A protein binding at this site has to cover greasy side chains, satisfy exposed backbone groups and accommodate scattered acidic residues, all on one stretch of β-sheet and its flanking helices and loops. The target was a 4'-phosphopantetheinyl transferase domain-containing protein from Enterococcus, and the binder was a 93-residue minibinder.

Target sequence: MLHQVINILKEQTGIETTEKDWGFESVTAEREELDPAIIQISKTELPSLVMTHLFVYVDQELGKDYVVYFLTDINSEHEFTRGLLIEGKLQWDLNGGSHD

Starting binder sequence: MKKMRRYPFRYEHGDIEIEIEIEVEEGASFEEVVKIFAKKAREKVKEAKLTEKELDLFAKAVGYRFMFMPADEEEGEEEKPEYIKRLEELIRQ

Co-folded model of the target and the binder:
């Protein structure tokens, strides 16, 4: 998962990072606890519980932070959605959707 | 009485591992949850003796944990960015 994060950031921004650059957090969440303005998937497409994965990087030169997130099943490796935030604003998801 | 709501948090960065869990009465405001969480986070940070860079990254991770959580009401949504900013500042103290 961390190798995917490094590749996503490089492909989307051109910034190269290593594993030591990233902070990682994961939390089981109820679908009602997720902010719909941040995620791009309908709550009816999610089970009642999902696993949230957040990977956080702060670029010291630019003074900007970057987040790659994944929503996955709690019981399997099935992924519901993923996205990239720059300075807290959703830029892109991996289904190729726009970030409006 | 009222149900309690748990706010777990598990964080990893290199060899750093920080776990936080608080329980707050269900219905508590976003601001109250953030303040309680910030206090616990600050205690963990002092124990971990993080560098300034490590502390900055941890504070951002905690802030993003709460950014994904909706505010309960429209007025709370407008104040959410400020509460998150305060959370990050308190962690850095």
């Amino acid at each position: 998962m961390l190798h995917q994060v490094i590749n996503i950031l490089k492909e989307q921004t051109g910034i190269e990072t290593t594993e030591k650059d990233w902070g990682f957090e994961s939390v089981t969440a109820e679908r009602e606890e997720l902010d719909p303005a941040i995620i791009q998937i309908s709550k009816t497409e999610l089970p009642s519980l999902v696993m949230t994965h957040l990977f956080v990087y702060v670029d010291q030169e630019l003074g900007k932070d970057y987040v790659v997130y994944f929503l996955t099943d709690i019981n399997s490796e099935h992924e519901f959605t993923r996205g990239l935030l720059i300075e807290g604003k959703l830029q892109w998801d991996l289904n190729g959707g726009s970030h409006d | 009485m009222k149900k309690m709501r748990r706010y777990p948090f598990r964080y990893e960065h290199g060899d750093i591992e920080i776990e936080i869990e608080i329980e707050v009465e269900e219905g508590a405001s976003f601001e109250e949850v953030v303040k309680i969480f910030a206090k616990k986070a600050r205690e963990k940070v002092k124990e971990a003796k993080l560098t300034e860079k490590e502390l900055d990254l941890f504070a951002k991770a905690v802030g993003y944990r709460f950014m994904f959580m909706p505010a309960d009401e429209e007025e709370g949504e407008e104040e959410k960015p400020e509460y998150i900013k305060r959370l990050e500042e308190l962690i850095r103290q």

All structures and changes in binding described here were predicted computationally, and none was confirmed by measurement.

In the starting model, the binder's first strand ran beside the target's G23 to V27, with a backbone hydrogen bond between binder E12 and target F24. The binder's second helix lay across the sheet, reaching the target's L54, V56, V67 and Y69. Its R5, K60 and K80 formed salt bridges with the target's E33, D65 and D35, respectively. Every substitution below was made in the binder, on the best design so far.

The first step combined R10H, L57Q and F68K, which were predicted to make the binder bind much worse. Position 10, on the strand, only grazed the target before and after. On the helix, glutamine 57 gave up leucine's packing against target G23, V56 and Y57 for a hydrogen bond to the V56 backbone and contact with V58. Lysine 68 hydrogen-bonded to target T52 but lost the ring's contacts with I38 and Y69. Polar groups probably suited these nonpolar surfaces poorly, though no single substitution could be blamed.

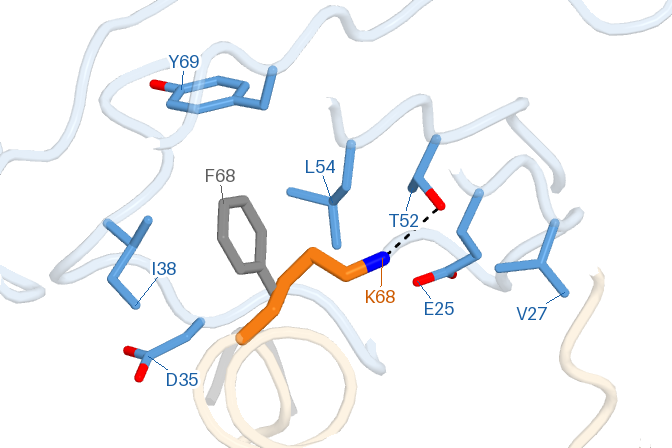
F68K is shown near target D35, I38, T52, L54 and Y69, with the old side chain gray, the new one orange and target residues blue. Only one of the repeated predictions is pictured each time, with dashes for its possible hydrogen bonds; only those that persist from model to model count as bonds in the text.

According to the prediction, L57S alone bound worse than the starting design. Serine was too short to reproduce leucine's packing and merely brushed target D21, V56 and V58. New contacts elsewhere, including a salt bridge from binder K53 to target D21, apparently did not make up for the lost hydrophobic cover.

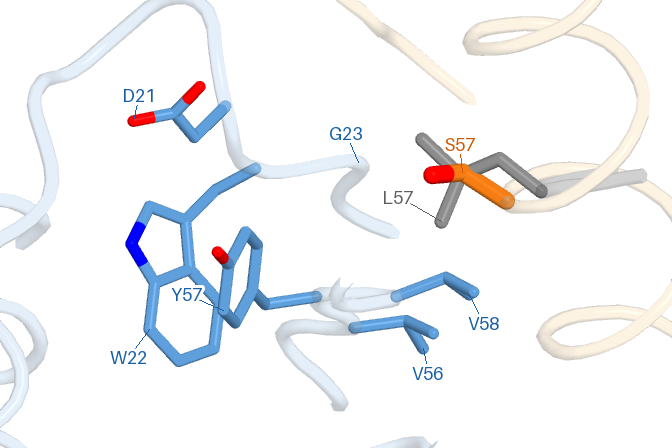
L57S is shown with target G23, V56, Y57 and V58.

Predicted binding strength for P8Y, R10F and K60V together also seemed lower. Tyrosine 8 lost proline's close contact with target V27, and phenylalanine 10 engaged the target no more than arginine had. Valine 60, on the helix, rested against target V56, V58 and D65 but could not keep the salt bridge. Which change mattered was unresolved.

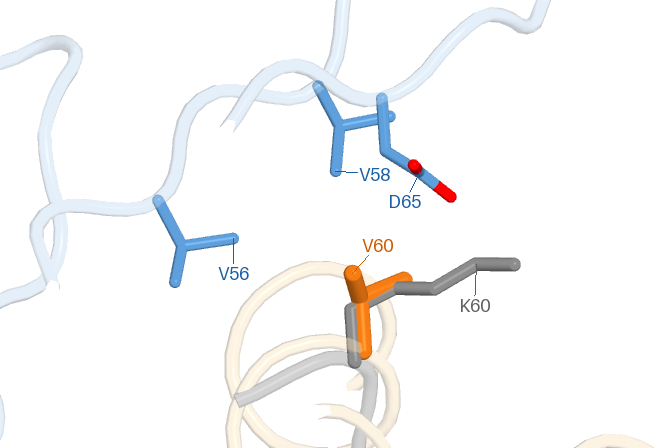
K60V is shown with target V56, V58 and D65.

A61V, on the same helix, made the binder bind better in the prediction. Alanine had hardly reached target E25 and V56, whereas valine settled against G23 and V56. Glycine has no side chain, so valine's extra methyl groups plausibly filled space left open beside it. Binder Y64 also gained contact with target L54, and R5 a salt bridge to target E30. This became the best design so far, and A61V was carried forward.

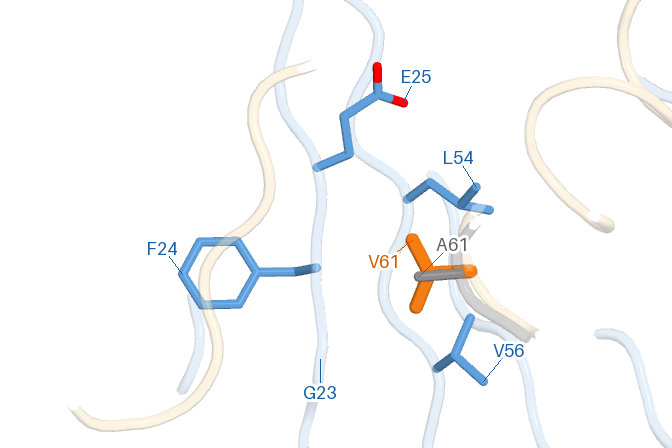
A61V is shown with target G23, E25 and V56.

The next step, P8N, Y64R and M69V, gave a variant predicted to bind far worse. Positions 8 and 69 were marginal contacts before and after. Tyrosine 64, however, had lain against target L54, D65, V67 and G88, hydrogen-bonding to D65 and the G88 backbone. Arginine formed a salt bridge with D65 and touched V56 and V67, but lost L54 and G88. Removing the ring was the likeliest cause, although it was not tested alone.

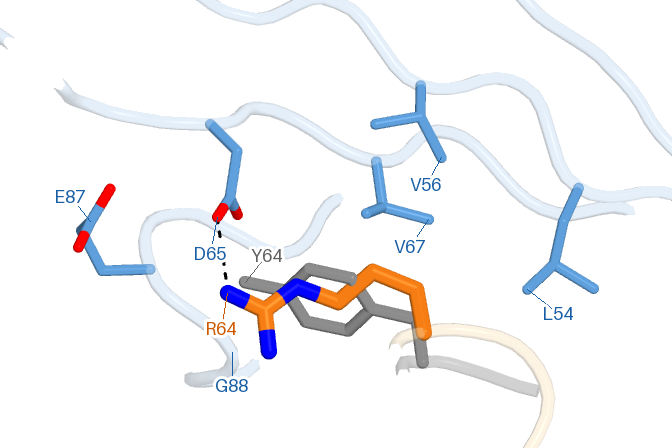
Y64R is shown with target L54, V56, D65, V67 and G88.

Computed binding strength for E12R seemed level with the best design so far, and the substitution was not kept. Both residues lay against target F24 and made the same backbone hydrogen bond to it. Strands pair through the main chain, which may explain why a charge reversal mattered so little.

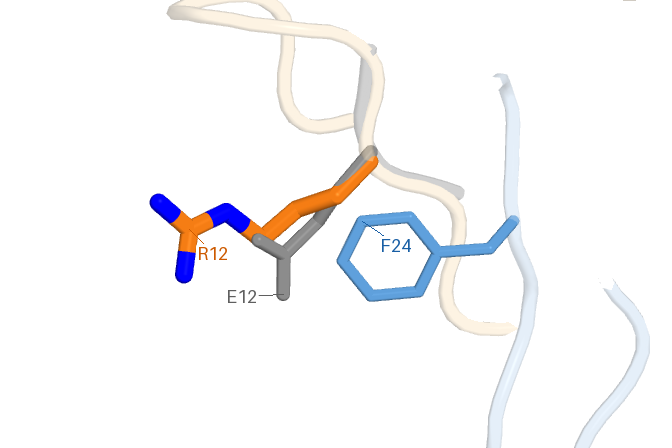
E12R is shown beside target F24.

Together, E12L, K53P and R65Q were expected to weaken binding. Leucine 12 preserved the pairing with target F24, and position 53 stayed at the fringe near target Q60. Glutamine 65 still touched target E25 but lacked arginine's salt bridge to it. That loss may have hurt, as may a proline in the binder's helix, since proline cannot donate a backbone hydrogen bond.

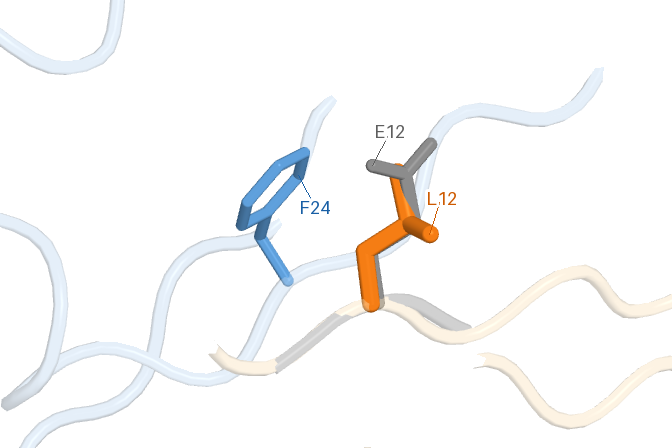
E12L is shown beside target F24.

According to the prediction, L57F bound much worse than the best design so far. The ring kept leucine's contacts with target G23 and V56 and added W22 and V58. Meanwhile, binder Y11 lost contact with G23, and Y64 lost its hydrogen bond to target G88. The bulkier residue may have pushed its neighbors out of place. With the serine result, this suggested that position 57 needed a hydrophobic side chain of about leucine's size.

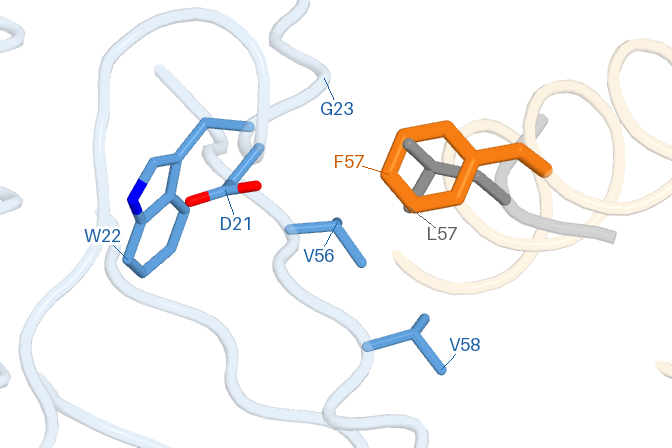
L57F is shown with target W22, G23, V56 and V58.

Predicted binding strength for K53A seemed unchanged, so it was set aside. The lysine had only skimmed target Q60, and alanine made no steady contact, so there was probably little to lose.

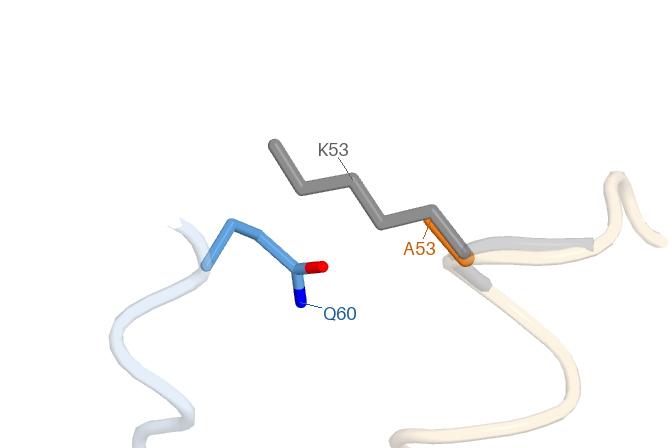
K53A is shown near target Q60.

F68I likewise made no appreciable difference to modelled binding and was not adopted. Isoleucine lost contact with target I38 but retained I39, L54, Y69 and the backbone hydrogen bond to D35. This patch appeared to accept an aliphatic side chain as readily as an aromatic one, consistent with the idea that the earlier lysine had been too polar.

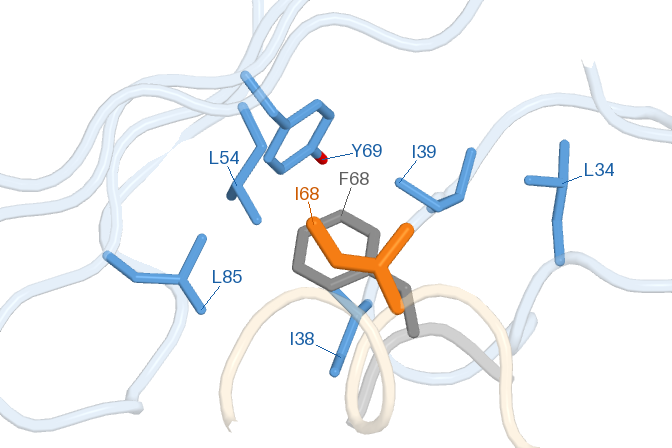
F68I is shown with target I38, I39, L54 and Y69.

The variant with R5D, Y11M and Y64H was predicted to bind far worse. Aspartate 5 lost the salt bridges to target E30 and E33 and brought a like charge toward them. Methionine 11 no longer covered target G23. Histidine 64 kept a hydrogen bond to target D65 but, like arginine before it, lost L54 and G88. Any of these could have contributed.

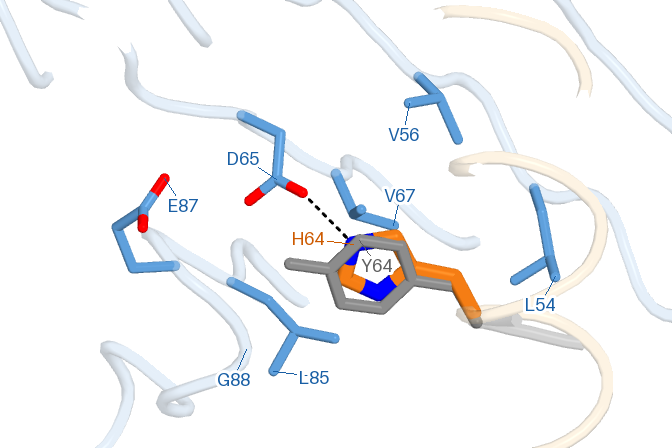
Y64H is shown with target L54, V56, D65, V67 and G88.

For F9L, computed binding strength seemed about the same, and the best design so far stood. Leucine lay against target E25 as phenylalanine had, suggesting that this strand position did not require a ring.

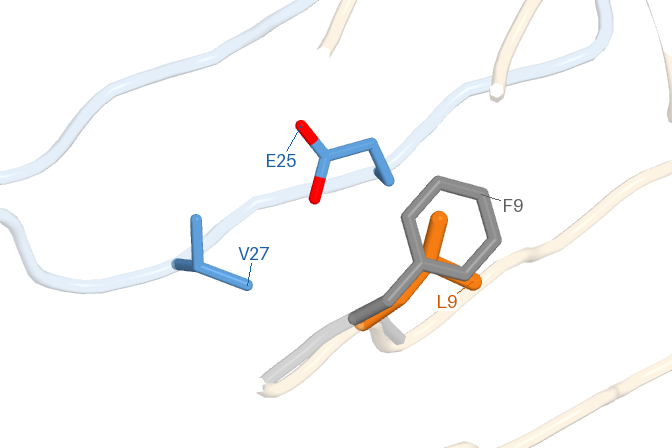
F9L is shown with target E25 and V27.

F9Y made the binder bind worse in the prediction. The added hydroxyl brought a hydrogen bond to target E25, but binder Y64 lost its contact with target L54 and its hydrogen bond to G88. Perhaps accommodating the hydroxyl shifted the interface, or the new bond failed to repay the cost of shedding water. Both nonpolar residues had fared better here.

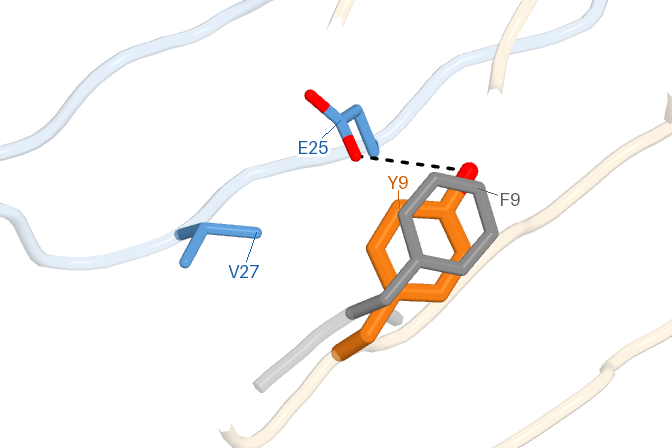
F9Y is shown with target E25 and V27.

According to the prediction, Y11F bound no differently, and it was not retained. The ring still covered target G23, so the hydroxyl looked dispensable. Nearby, binder H13 exchanged its hydrogen bond to the target's K20 backbone for one to W22.

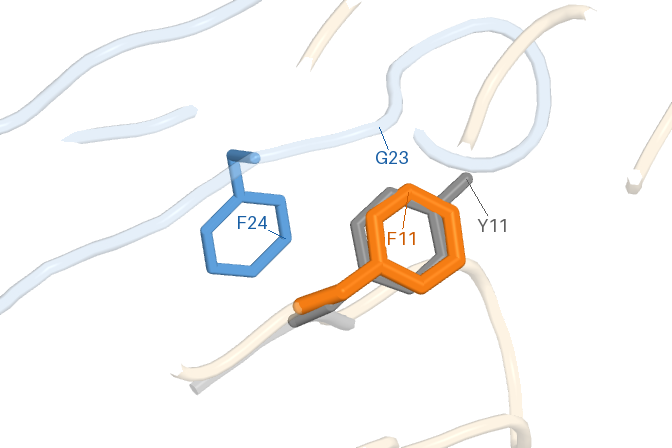
Y11F is shown with target G23 and F24.

Modelled binding strength for K60I also seemed level, and lysine stayed. Isoleucine gave up the salt bridge to target D65 and sat only loosely near V56, V58 and D65. That bridge was therefore probably worth little, which cautioned against blaming K60V for the earlier decline.

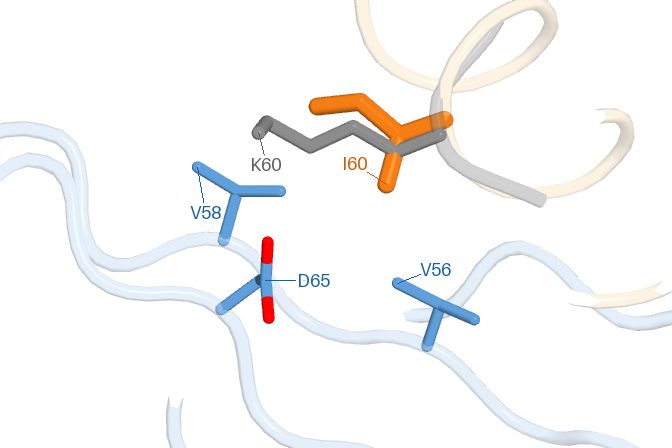
K60I is shown with target V56, V58 and D65.

E77H, in the binder's third helix, left predicted binding about where it was and was not kept. It removed a negative charge close to target D35, and histidine made no steady contact. Water may already have screened most of the repulsion.

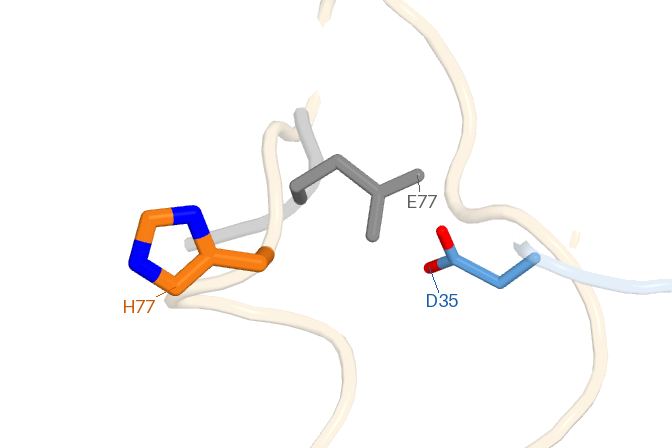
E77H is shown near target D35.

The variant combining M1G, R10N and E12R was predicted to bind better. Position 1 made no steady contact in either form, asparagine 10 loosened the contact with target V27, and arginine 12 kept the pairing with F24. Elsewhere, binder R65 gained a hydrogen bond to target T52 and contact with L54, while Y64 lost its bond to G88. The substituted residues' own contacts did not explain the gain, and E12R alone had been neutral. All three were carried forward in the new best design so far.

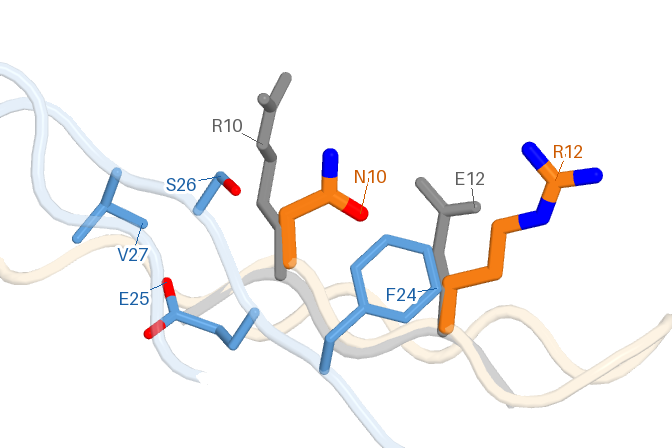
R10N and E12R are shown with target F24, E25, S26 and V27.

Computed binding strength for R12K, D56K and M67H seemed lower than for that design. Lysine 12 maintained the pairing with target F24, while lysine 56 lost aspartate's faint contact with target V58. Histidine 67 still met target I38, perhaps as a poorer partner than nonpolar methionine, and binder R65 lost contact with target L54. The cause could not be isolated.

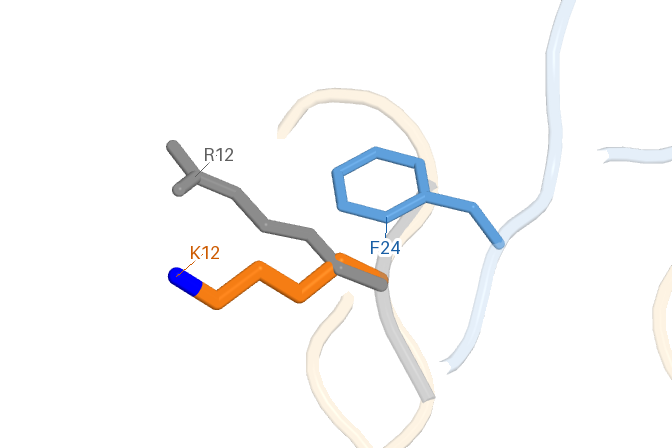
R12K is shown beside target F24.

G14N, in a binder loop, had no appreciable effect on predicted binding and was not adopted. Glycine had made no steady contact, and asparagine came only just within reach of target K20.

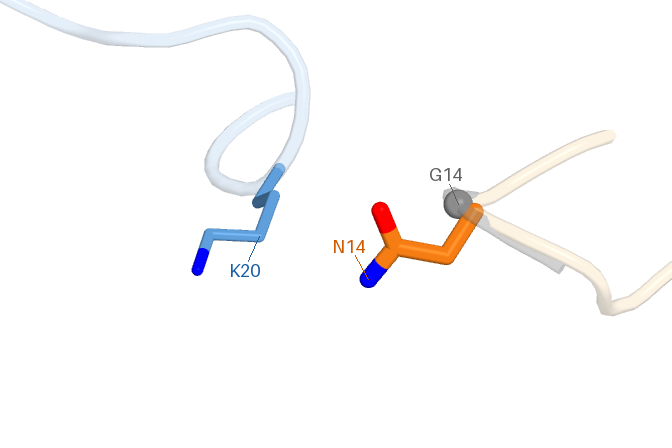
G14N is shown near target K20.

The best design overall carried M1G, R10N, E12R and A61V. It was predicted to bind better than the starting design, with a confidently modelled interface.

Final binder sequence: GKKMRRYPFNYRHGDIEIEIEIEVEEGASFEEVVKIFAKKAREKVKEAKLTEKELDLFAKVVGYRFMFMPADEEEGEEEKPEYIKRLEELIRQ

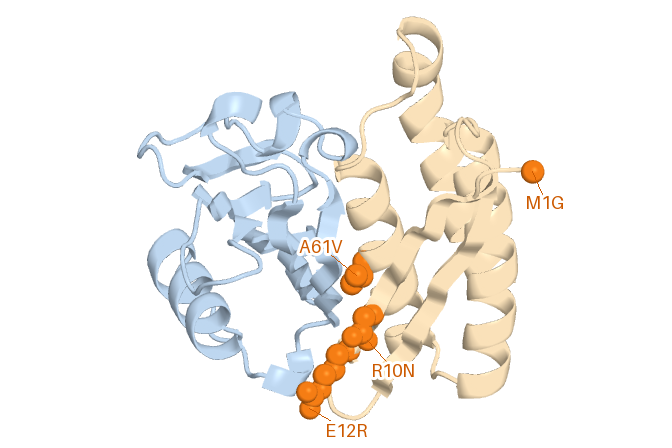
The whole final complex is shown with the target pale blue, the binder pale orange and the side chains that differ from the start as orange spheres.

The predictions favor a binder whose helix fits closely against the target's nonpolar sheet. Leucine at binder position 57 and valine at 61 suit target G23 and V56, and shrinking or enlarging residue 57 is best avoided. Position 68 accepts phenylalanine or isoleucine against target I39, L54 and Y69. Tyrosine appears preferable at 64, where it covers target L54 and V67 and hydrogen-bonds to D65, although its replacements were tried only in combinations.

On the binder's strand, the predictions favor keeping the backbone pairing between position 12 and target F24, a nonpolar residue without a hydroxyl at 9, and an aromatic ring at 11 over target G23. Binder R5 and R65 complement the target's E30, E33 and E25 and seem worth keeping, again on evidence from combined substitutions. The charges at binder positions 53, 60 and 77 appear to matter little. Above all, the predictions argue against giving up well-fitted hydrophobic contact for an extra hydrogen bond or salt bridge.